Nanobody against a bacterial four helix bundle protein: candidate edits and their predicted effects

Target, a four helix bundle protein from Bacteria (the chain shown may be one domain of it): MNYEELNVFKESHKFVLEIYKITETFPNEEKFRLVDQLIRASYSIPSNIAEGNSRNTTKDYINYLYNARGSANEIKYFLLLSKDLGYISMERYLELKTKIEDIIKMLNGLINSLKRKI
Binder, the starting nanobody: EVQLVESGGGLVQAGGSLRLSCVASGITVEDSMLAWYRQPPGNERDWVATIIGPFILYADSVKGRFTVSRDNAKNTLYLQMNSLEPEDTATYYCWDYRNRIWGQGTLVTVSS

Backbone model:
């Protein structure tokens, strides 16, 4: 496991903790709706990195990283929806959006690095 | 049904060591994203450590003193706590990210 893999895992995990924290303030009726979707998508990023890292082939690893990136893109929409519904401020939305976009950049970098090995 | 049961808490002197256990059912610790959290008296729960696959992350406050491990045959997650300090006094919880399930907790008291 190299620094690039560890760094994207670490940043995505920090993001997971942040999502769990911020969704505590969402209305109770969202617990099994928007909150559930945000938490699932956020958890899926480090989970797919870890699962892909355990695979025998680089091609399989890349496929799991595609899934992680897909979850990161879902989060961008759920954050926008959370802002539009008034659950998070514009300022908070922009902060979280920047963080998830940075995670997407790290995933793209890792994917490209792995593609050079196949 | 997913269930997490913590044990191994107790009273220990500063500088001492203690090992906590979290026995899981309804999931396999080998395949799960799991964490240790702690709640100091009168405070919010604080993240301590996370483990999934080959990845383990620690909070800065415990890094170098605490070690997470698994026993897959016993379906158990461990937290080895060394060089304990009074600020480590808390109820310690095991957490399953996927199912959002807490254990009931185990109390650790570190006396000076």
């Amino acid at each position: 496991m190299n620094y690039e893999e560890l760094n994207v895992f670490k940043e995505s995990h920090k993001f997971v903790l942040e999502i769990y924290k911020i969704t505590e303030t969402f209305p109770n009726e969202e617990k099994f709706r928007l909150v559930d979707q945000l938490i699932r998508a956020s958890y899926s990023i480090p989970s797919n990195i870890a699962e892909g890292n355990s695979r025998n082939t680089t091609k399989d690893y890349i496929n799991y990283l595609y899934n992680a990136r897909g979850s990161a893109n879902e989060i961008k929409y759920f954050l926008l929806l959370s802002k539009d519904l008034g659950y998070i401020s514009m300022e908070r939305y922009l902060e979280l959006k920047t963080k998830i976009e940075d995670i997407i950049k790290m995933l793209n970098g890792l994917i490209n690095s792995l593609k050079r090995k196949i | 049904e997913v269930q997490l049961v913590e044990s191994g808490g107790g009273l220990v002197q500063a500088g001492g060591s203690l090992r906590l256990s979290c026995v899981a059912s309804g999931i396999t610790v080998e395949d799960s994203m799991l964490a240790w959290y702690r709640q100091p008296p009168g405070n919010e729960r604080d993240w301590v450590a996370t483990i999934i696959g080959p990845f383990i992350l620690y909070a800065d406050s415990v890094k170098g003193r605490f070690t997470v491990s698994r026993d897959n045959a016993k379906n158990t997650l461990y937290l080895q706590m060394n060089s304990l300090e009074p600020e480590d006094t808390a109820t310690y919880y095991c957490w399953d990210y996927r199912n959002r399930i807490w254990g009931q907790g185990t109390l650790v008291t570190v006396s000076s």

Residues in both chains were numbered sequentially from the first one shown, so the nanobody numbers do not follow an antibody numbering scheme.

The site on the target was mostly helical. It took in Leu6, Phe9, Lys10, His13, Val16, Leu17, Tyr20 and Lys21 from one stretch of the chain, Asp36, Ile39 and Tyr43 from another, and Pro46, Ser47, Ile49, Ala50 and Asn53 further on, with Met1 contributing from a loop. Much of this surface was greasy or aromatic, with a few charges around it: Lys10 and Lys21 were basic, Asp36 and the nearby Glu51 acidic.

In the starting model, the nanobody's CDR2 covered the Phe9 and Ala50 region. Phe55 reached the most residues there, with Ile52, Leu57, Thr50 and Pro54 around it. CDR3 lay nearer Tyr20 and Tyr43, where Tyr97 made the broadest contact, Trp95 and Arg98 added packing, and Arg100 paired with target Asp36. Met33 in CDR1 lay against target Tyr43 and Pro46. From the framework, Trp47 packed against His13 and Leu17, and Glu44 formed a salt bridge with target Lys21.

Every statement about binding below rests on a computed prediction of the interface, and the structures are models too; nothing here was measured. Each candidate was compared with the parent sequence, meaning the best design up to that point.

The first candidate carried Leu57 to Arg in CDR2. Leu57 had packed against target Phe9, Lys10 and His13. Relative to the parent sequence, the edit was predicted to be strongly detrimental to binding the target, and the parent was kept. The model placed the nanobody differently, with Arg57 forming a hydrogen bond to target Gln37 and a salt bridge with Glu74. A likely reason is that a positive charge was a poor fit beside Lys10, which is also positive.

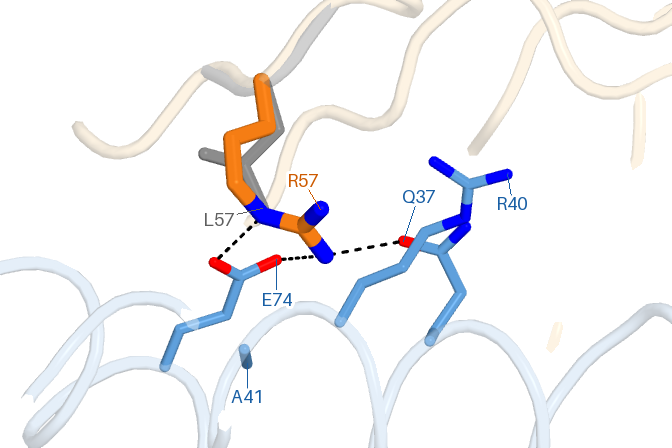
Close-up of Leu57 to Arg, with the old side chain gray, the new one orange and target residues Gln37, Arg40, Ala41 and Glu74 blue, the old binder laid onto the new pose. In every panel, a dashed line is a polar contact in that particular model; the text goes by what most predictions agree on, which may be fewer bonds.

The next candidate put a smaller greasy residue at the same place, Leu57 to Val, again where leucine had touched target Phe9, Lys10 and His13. When this edit was introduced into the parent sequence, predicted binding was left essentially unchanged, and it was not carried forward. Val57 kept all three contacts, which probably explains the even result. The salt bridge between binder Glu44 and target Lys21 was missing from this model, at no evident cost.

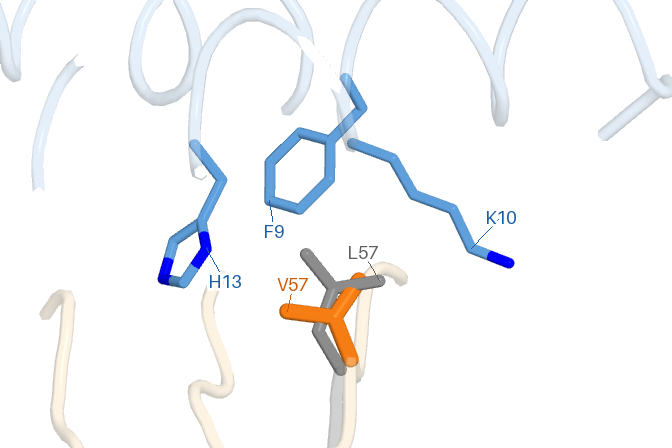
Close-up of Leu57 to Val, with target residues Phe9, Lys10 and His13.

Two edits came together in the following candidate: Thr50 to Arg in CDR2 and Tyr97 to Ile in CDR3. Thr50 had packed against target His13 and hydrogen bonded to it. Tyr97 had also hydrogen bonded to His13, had packed on Val16, Leu17, Tyr20 and Tyr43, and had used its backbone for a hydrogen bond to Tyr20. The pair was predicted to weaken binding to the target severely, so the parent stood. No dependable placement came out of the model, and so there were no new contacts to read. Arginine is much larger than threonine, and isoleucine lacks tyrosine's ring and hydroxyl; either change could have done the damage.

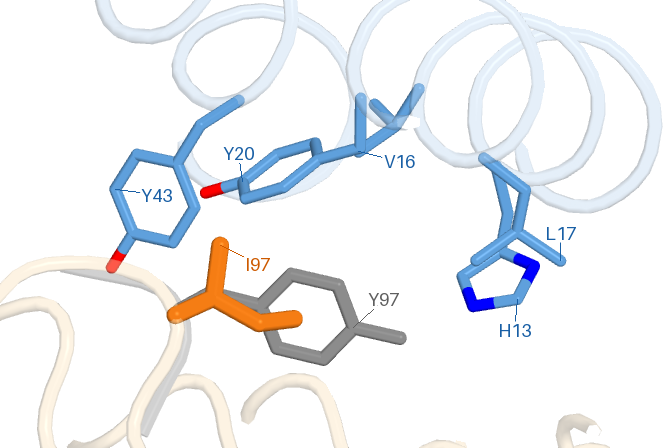
Close-up of Tyr97 to Ile, with target residues His13, Val16, Leu17, Tyr20 and Tyr43, the variant laid onto the earlier design's pose.

Another pair followed, Phe55 to Asn in CDR2 and Arg98 to Ile in CDR3. Phe55 had packed against target Met1, Leu6, Phe9, Ile49, Ala50 and Asn53, while Arg98 had lain against Tyr43. With both edits made in this binder, predicted binding went down by a large margin, and neither was kept. The model again gave no pose worth trusting. Asparagine is small and polar where phenylalanine had filled a mostly greasy pocket, which may be part of the reason, but the effect of Arg98 to Ile could not be separated from it.

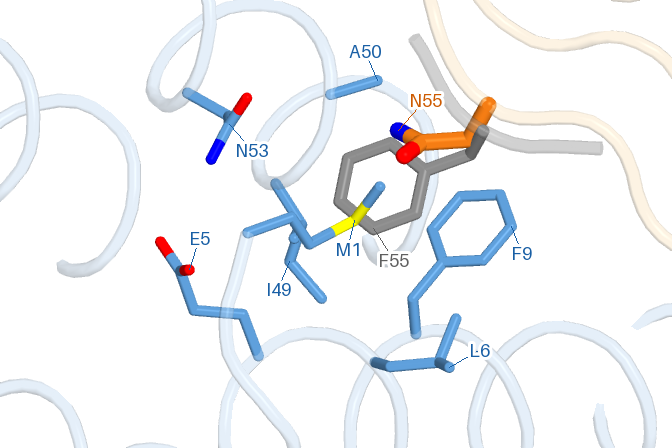
Close-up of Phe55 to Asn, with target residues Met1, Glu5, Leu6, Phe9, Ile49, Ala50 and Asn53, the variant laid onto the earlier design's pose.

Next came Pro54 to Gly in CDR2 with Tyr97 to Arg in CDR3. Pro54 had touched only target Asn53. Tyr97 was the broad CDR3 contact, reaching His13, Val16, Leu17, Tyr20 and Tyr43. It was this pair whose consequences were modelled, and binding was predicted to worsen greatly; the parent sequence did not change. The nanobody could not be placed reliably. A charged arginine among residues such as Val16 and Leu17 is a plausible cause, though the glycine may have contributed.

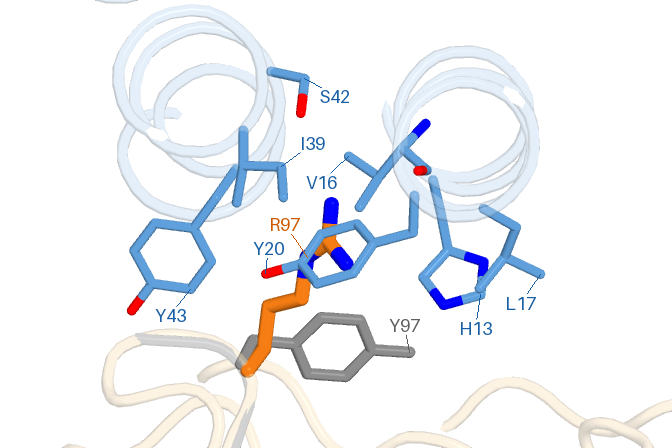
Close-up of Tyr97 to Arg, with target residues His13, Val16, Leu17, Tyr20, Ile39, Ser42 and Tyr43, the variant laid onto the earlier design's pose.

Thr50 then changed alone, to Asn. The threonine had packed against target His13 and shared a hydrogen bond with it. Relative to the parent sequence, Thr50 to Asn was likely to be highly detrimental to binding the target, according to the prediction, and it was dropped. The model offered no settled pose. Asparagine is also polar and only a little larger, so the contacts do not really explain so large a loss.

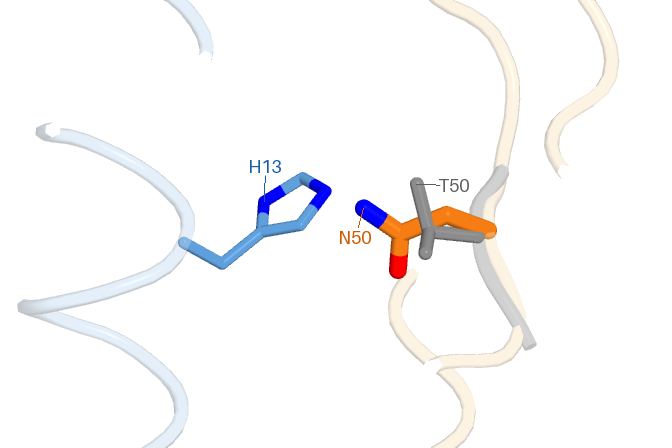
Close-up of Thr50 to Asn, with target residue His13, the variant laid onto the earlier design's pose.

Phe55 was the next to change alone, to His. In the parent, its ring had packed against target Met1, Leu6, Phe9, Ile49, Ala50 and Asn53. When the edit was introduced, predicted binding to the target was badly weakened, and the phenylalanine was retained. The modelled complex had no trustworthy arrangement. Histidine keeps an aromatic ring but is smaller and more polar, which probably suited these largely nonpolar neighbors less well.

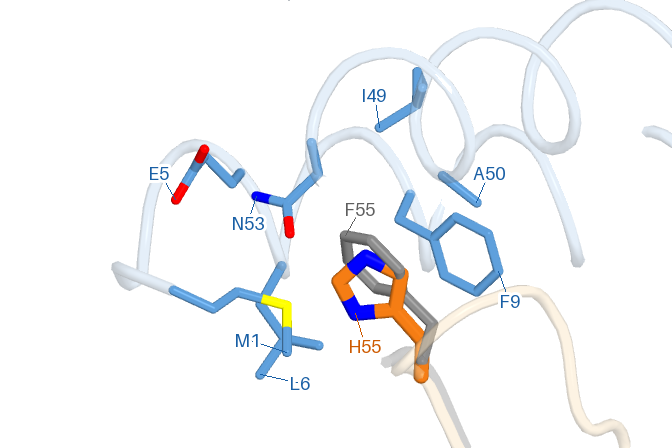
Close-up of Phe55 to His, with target residues Met1, Glu5, Leu6, Phe9, Ile49, Ala50 and Asn53, the variant laid onto the earlier design's pose.

The candidate after that joined two CDR2 edits, Pro54 to Thr and Leu57 to Ser. Pro54 had packed against target Asn53, and Leu57 against Phe9, Lys10 and His13. Together they were predicted to weaken binding to the target by a wide margin, and the parent was left as it was. Thr54 made only slight contact with Met1 and Asn53, and Ser57 only grazed His13. Serine is small and polar, so the loss of leucine's greasy contact is a likely factor, but the two edits were not tested apart.

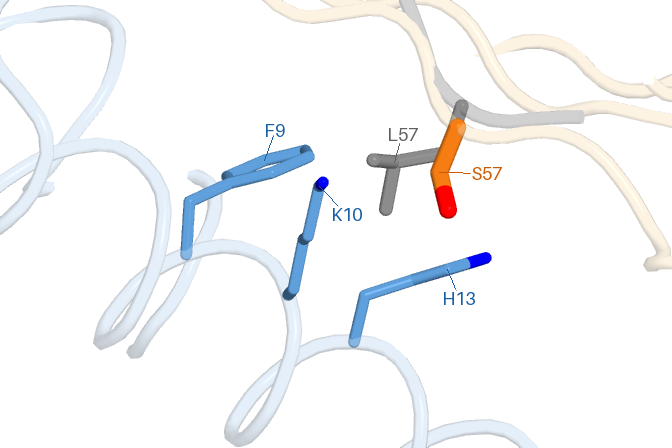
Close-up of Leu57 to Ser, with target residues Phe9, Lys10 and His13.

Phe55 to Gly came next, removing the side chain that had covered target Met1, Leu6, Phe9, Ile49, Ala50 and Asn53. With this edit made in the binder, predicted binding went down sharply, and it was rejected. The model found no consistent way to seat the nanobody. Glycine has no side chain with which to replace the lost packing, which is the probable reason.

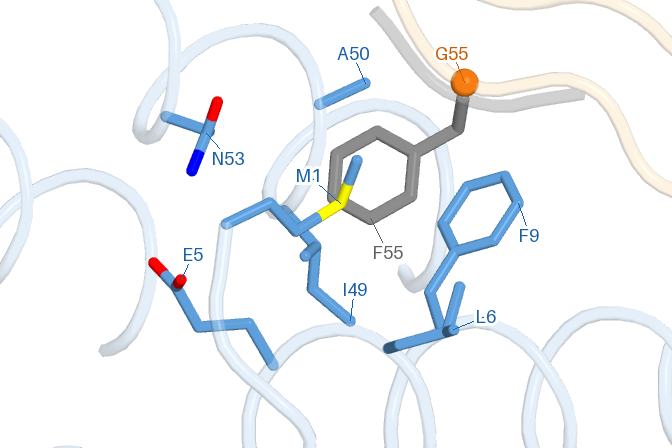
Close-up of Phe55 to Gly, with target residues Met1, Glu5, Leu6, Phe9, Ile49, Ala50 and Asn53, the variant laid onto the earlier design's pose.

Ile52 to Pro and Phe55 to Tyr, both in CDR2, were then combined. Ile52 had packed against target Phe9, Ser47 and Ala50, next to the larger patch held by Phe55. It was this double edit whose effect was computed, and binding was predicted to worsen heavily; the parent kept both original residues. No firm pose resulted. Proline restricts the backbone and tyrosine adds a polar hydroxyl, so either could have been responsible.

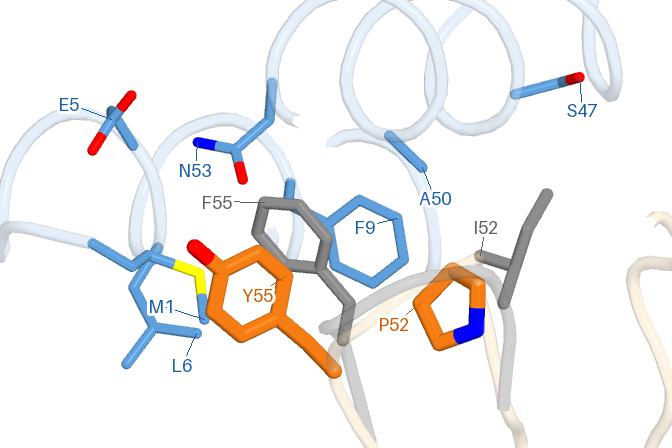
Close-up of Ile52 to Pro and Phe55 to Tyr, with target residues Met1, Glu5, Leu6, Phe9, Ser47, Ala50 and Asn53, the variant laid onto the earlier design's pose.

Another candidate took Thr50 to Tyr, at the position where threonine had packed against target His13 and hydrogen bonded to it. Relative to the parent sequence, the edit was predicted to be very detrimental to binding the target, and threonine stayed. Its placement in the model was too uncertain to interpret. Tyrosine is far bulkier than threonine, and a lack of room beside His13 is the simplest inference.

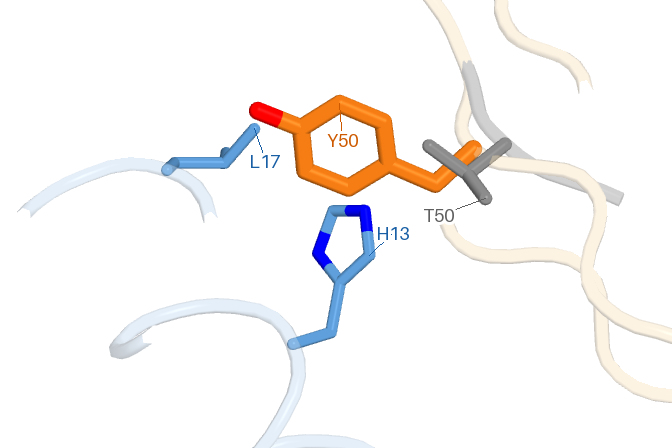
Close-up of Thr50 to Tyr, with target residues His13 and Leu17, the variant laid onto the earlier design's pose.

Leu57 changed once more, this time to Phe. The leucine had packed against target Phe9, Lys10 and His13. When Leu57 to Phe was introduced into the parent sequence, predicted binding to the target was greatly weakened, and the edit was discarded. The prediction did not settle on a pose. Phenylalanine is greasy too, so its larger size is the likelier problem.

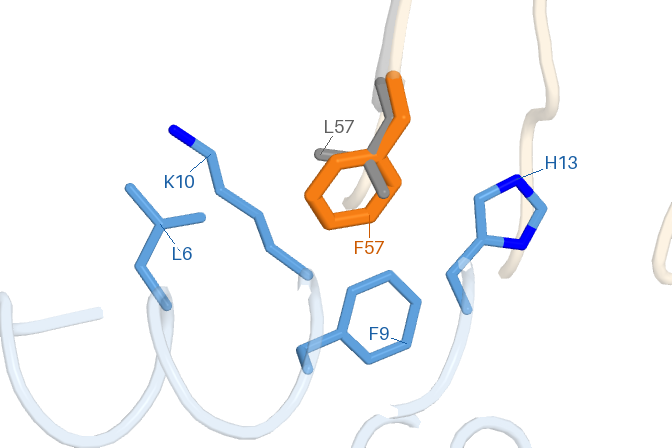
Close-up of Leu57 to Phe, with target residues Leu6, Phe9, Lys10 and His13.

Gly53 to Lys followed, in the same CDR2 loop. Gly53 had made no lasting contact with the target. The edit was predicted to strengthen binding to the target, a clear gain, and Lys53 entered the parent sequence. The new side chain made only light contact with target Ala50 and Ser54, too little to explain the gain fully. Its positive charge may have been favorable near acidic Glu51, although no salt bridge was seen in this model.

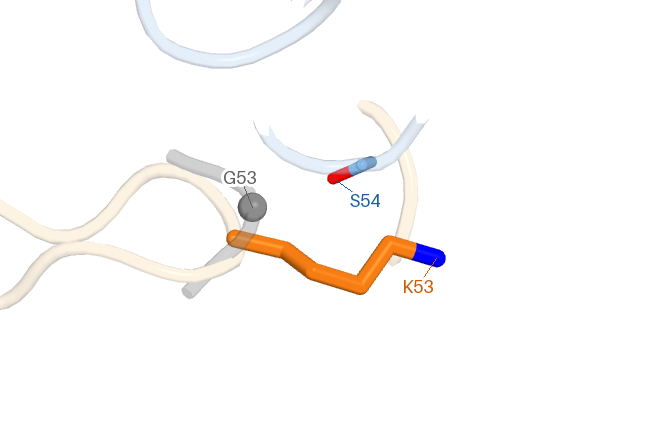
Close-up of Gly53 to Lys, with target residue Ser54.

With Lys53 in place, Ile52 to Leu was tried. Ile52 packed against target Phe9 and Ala50 in this parent. With the edit made in the binder, predicted binding went down by a large amount, and isoleucine was kept. No reliable pose was returned. The two side chains are equally greasy and similar in size, differing mainly in branching, so the contacts do not account for the result.

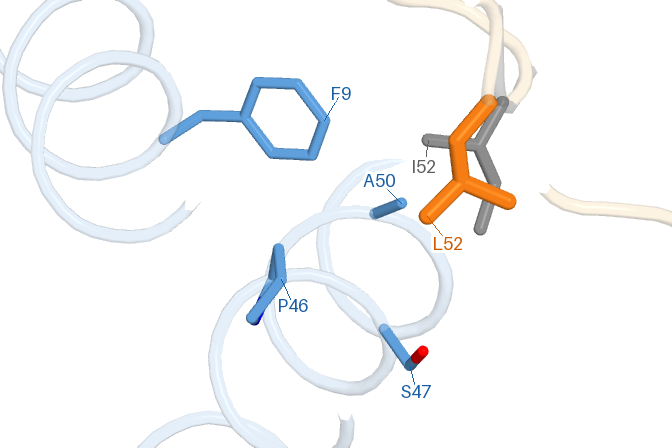
Close-up of Ile52 to Leu, with target residues Phe9, Pro46, Ser47 and Ala50.

Pro54 to Met was the next edit. In the current parent, Pro54 packed against target Ala50 and Asn53. It was Pro54 to Met whose consequences were modelled here, and binding was predicted to improve clearly; Met54 joined Lys53 in the parent sequence. Met54 itself only brushed target Met1. Lys53, however, now packed on Ala50 and formed a salt bridge with Glu51, a likely source of the gain. Binder Lys63 was also no longer close to the like charge of target Lys10. On the other side, Phe55 lost its contacts with Leu6 and Ile49.

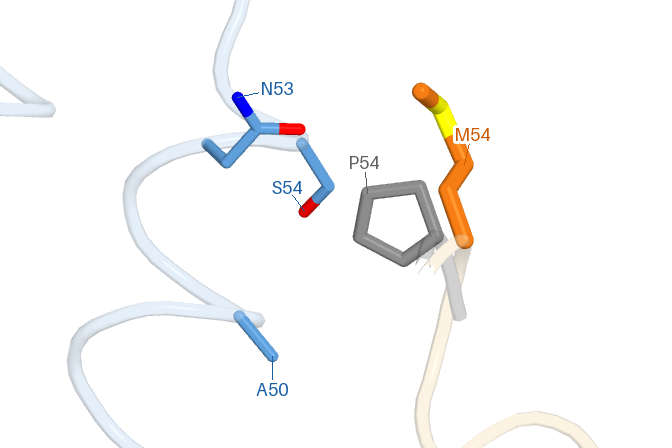
Close-up of Pro54 to Met, with target residues Ala50, Asn53 and Ser54.

A further candidate combined Glu30 to Lys in CDR1 with Tyr97 to Phe in CDR3. Glu30 had no steady contact with the target. Tyr97 packed on target Val16, Leu17, Tyr20 and Tyr43, hydrogen bonded to His13, and held Tyr20 through its backbone. Relative to the parent sequence, the pair was predicted to be clearly beneficial for binding the target, and both edits were carried forward. Phe97 kept the packing and the backbone hydrogen bond but lost the bond to His13. Lys30 still touched nothing steadily, while Phe55 regained Leu6. Phenylalanine may suit the greasy surroundings, but the gain could not be assigned to either edit.

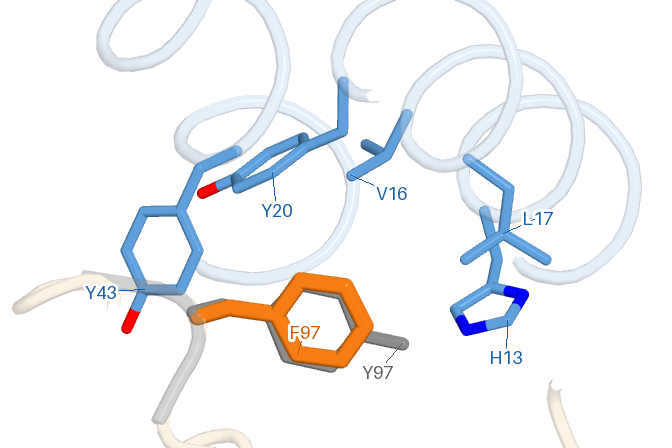
Close-up of Tyr97 to Phe, with target residues His13, Val16, Leu17, Tyr20 and Tyr43.

The last candidate paired Ile52 to Leu with Arg98 to Lys. In this parent, Ile52 packed against target Phe9, Ser47 and Ala50, and Arg98 against Tyr43. When the pair was introduced, predicted binding to the target was left essentially unchanged, so the parent sequence stayed as it was. Leu52 kept Phe9 and Ala50 but lost Ser47, and Lys98 still packed on Tyr43. Similar side chains holding most of the same contacts probably explain the even result.

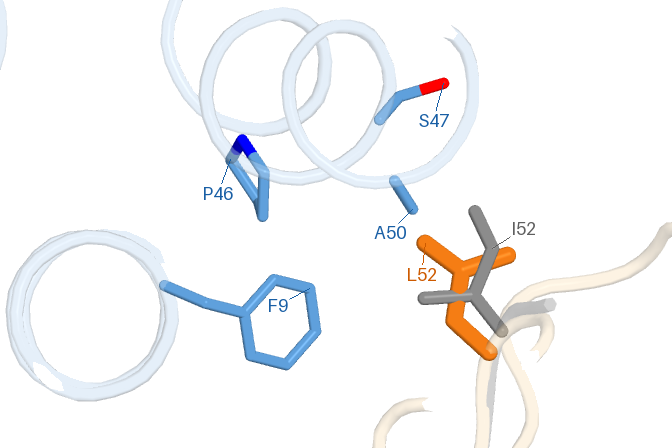
Close-up of Ile52 to Leu, with target residues Phe9, Pro46, Ser47 and Ala50.

The best design overall was therefore the parent sequence carrying Glu30 to Lys, Gly53 to Lys, Pro54 to Met and Tyr97 to Phe. It was predicted to bind far better than the starting nanobody, with a confidently modelled interface.

Final binder sequence: EVQLVESGGGLVQAGGSLRLSCVASGITVKDSMLAWYRQPPGNERDWVATIIKMFILYADSVKGRFTVSRDNAKNTLYLQMNSLEPEDTATYYCWDFRNRIWGQGTLVTVSS

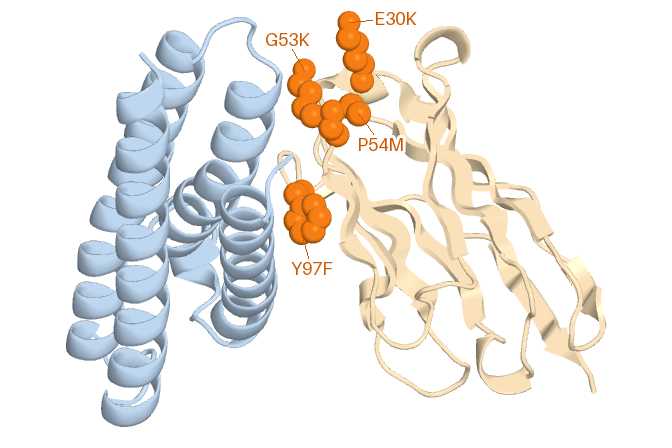
The whole final complex, target pale blue and binder pale orange, with the side chains that differ from the start (Lys30, Lys53, Met54 and Phe97) as orange spheres.

Taken together, the predictions favored a binder that fills the greasy helical surface closely and places charge only where the target offers the opposite one. Phe55 was the centre of CDR2, against Met1, Leu6, Phe9, Ala50 and Asn53 of the target. Histidine and glycine each failed there alone, and asparagine and tyrosine failed in pairs, so a large nonpolar ring is the safest choice. Position 57 wanted a mid-sized greasy residue against Phe9, Lys10 and His13: leucine and valine were about equal, arginine and phenylalanine were far worse, and serine failed alongside another edit. Thr50, beside His13, was best left alone, since asparagine and tyrosine each failed there, as did arginine in a pair.

At position 53, lysine was favored, and in the final model it paired with target Glu51. Methionine at 54 helped once that lysine was present, whereas glycine and threonine appeared only in failed pairs. Ile52 calls for more caution: leucine was very costly alone in one parent, yet neutral beside Arg98 to Lys in a later one, so its effect may depend on the surrounding sequence.

In CDR3, position 97 favored an aromatic residue against Val16, Leu17, Tyr20 and Tyr43. Phenylalanine came with a gain even without the hydrogen bond to His13, though Glu30 to Lys shares the credit, and isoleucine and arginine were seen only in failed pairs. At position 98, lysine appeared to be an acceptable stand-in for arginine against Tyr43. Met33, Trp47, Trp95 and Arg100, the last paired with Asp36, held their contacts in the final model but were never varied, so keeping them is a cautious default and not a tested rule. The main things to avoid are polar or missing side chains at 55, extra bulk at 50 or 57, and positive charge close to target Lys10.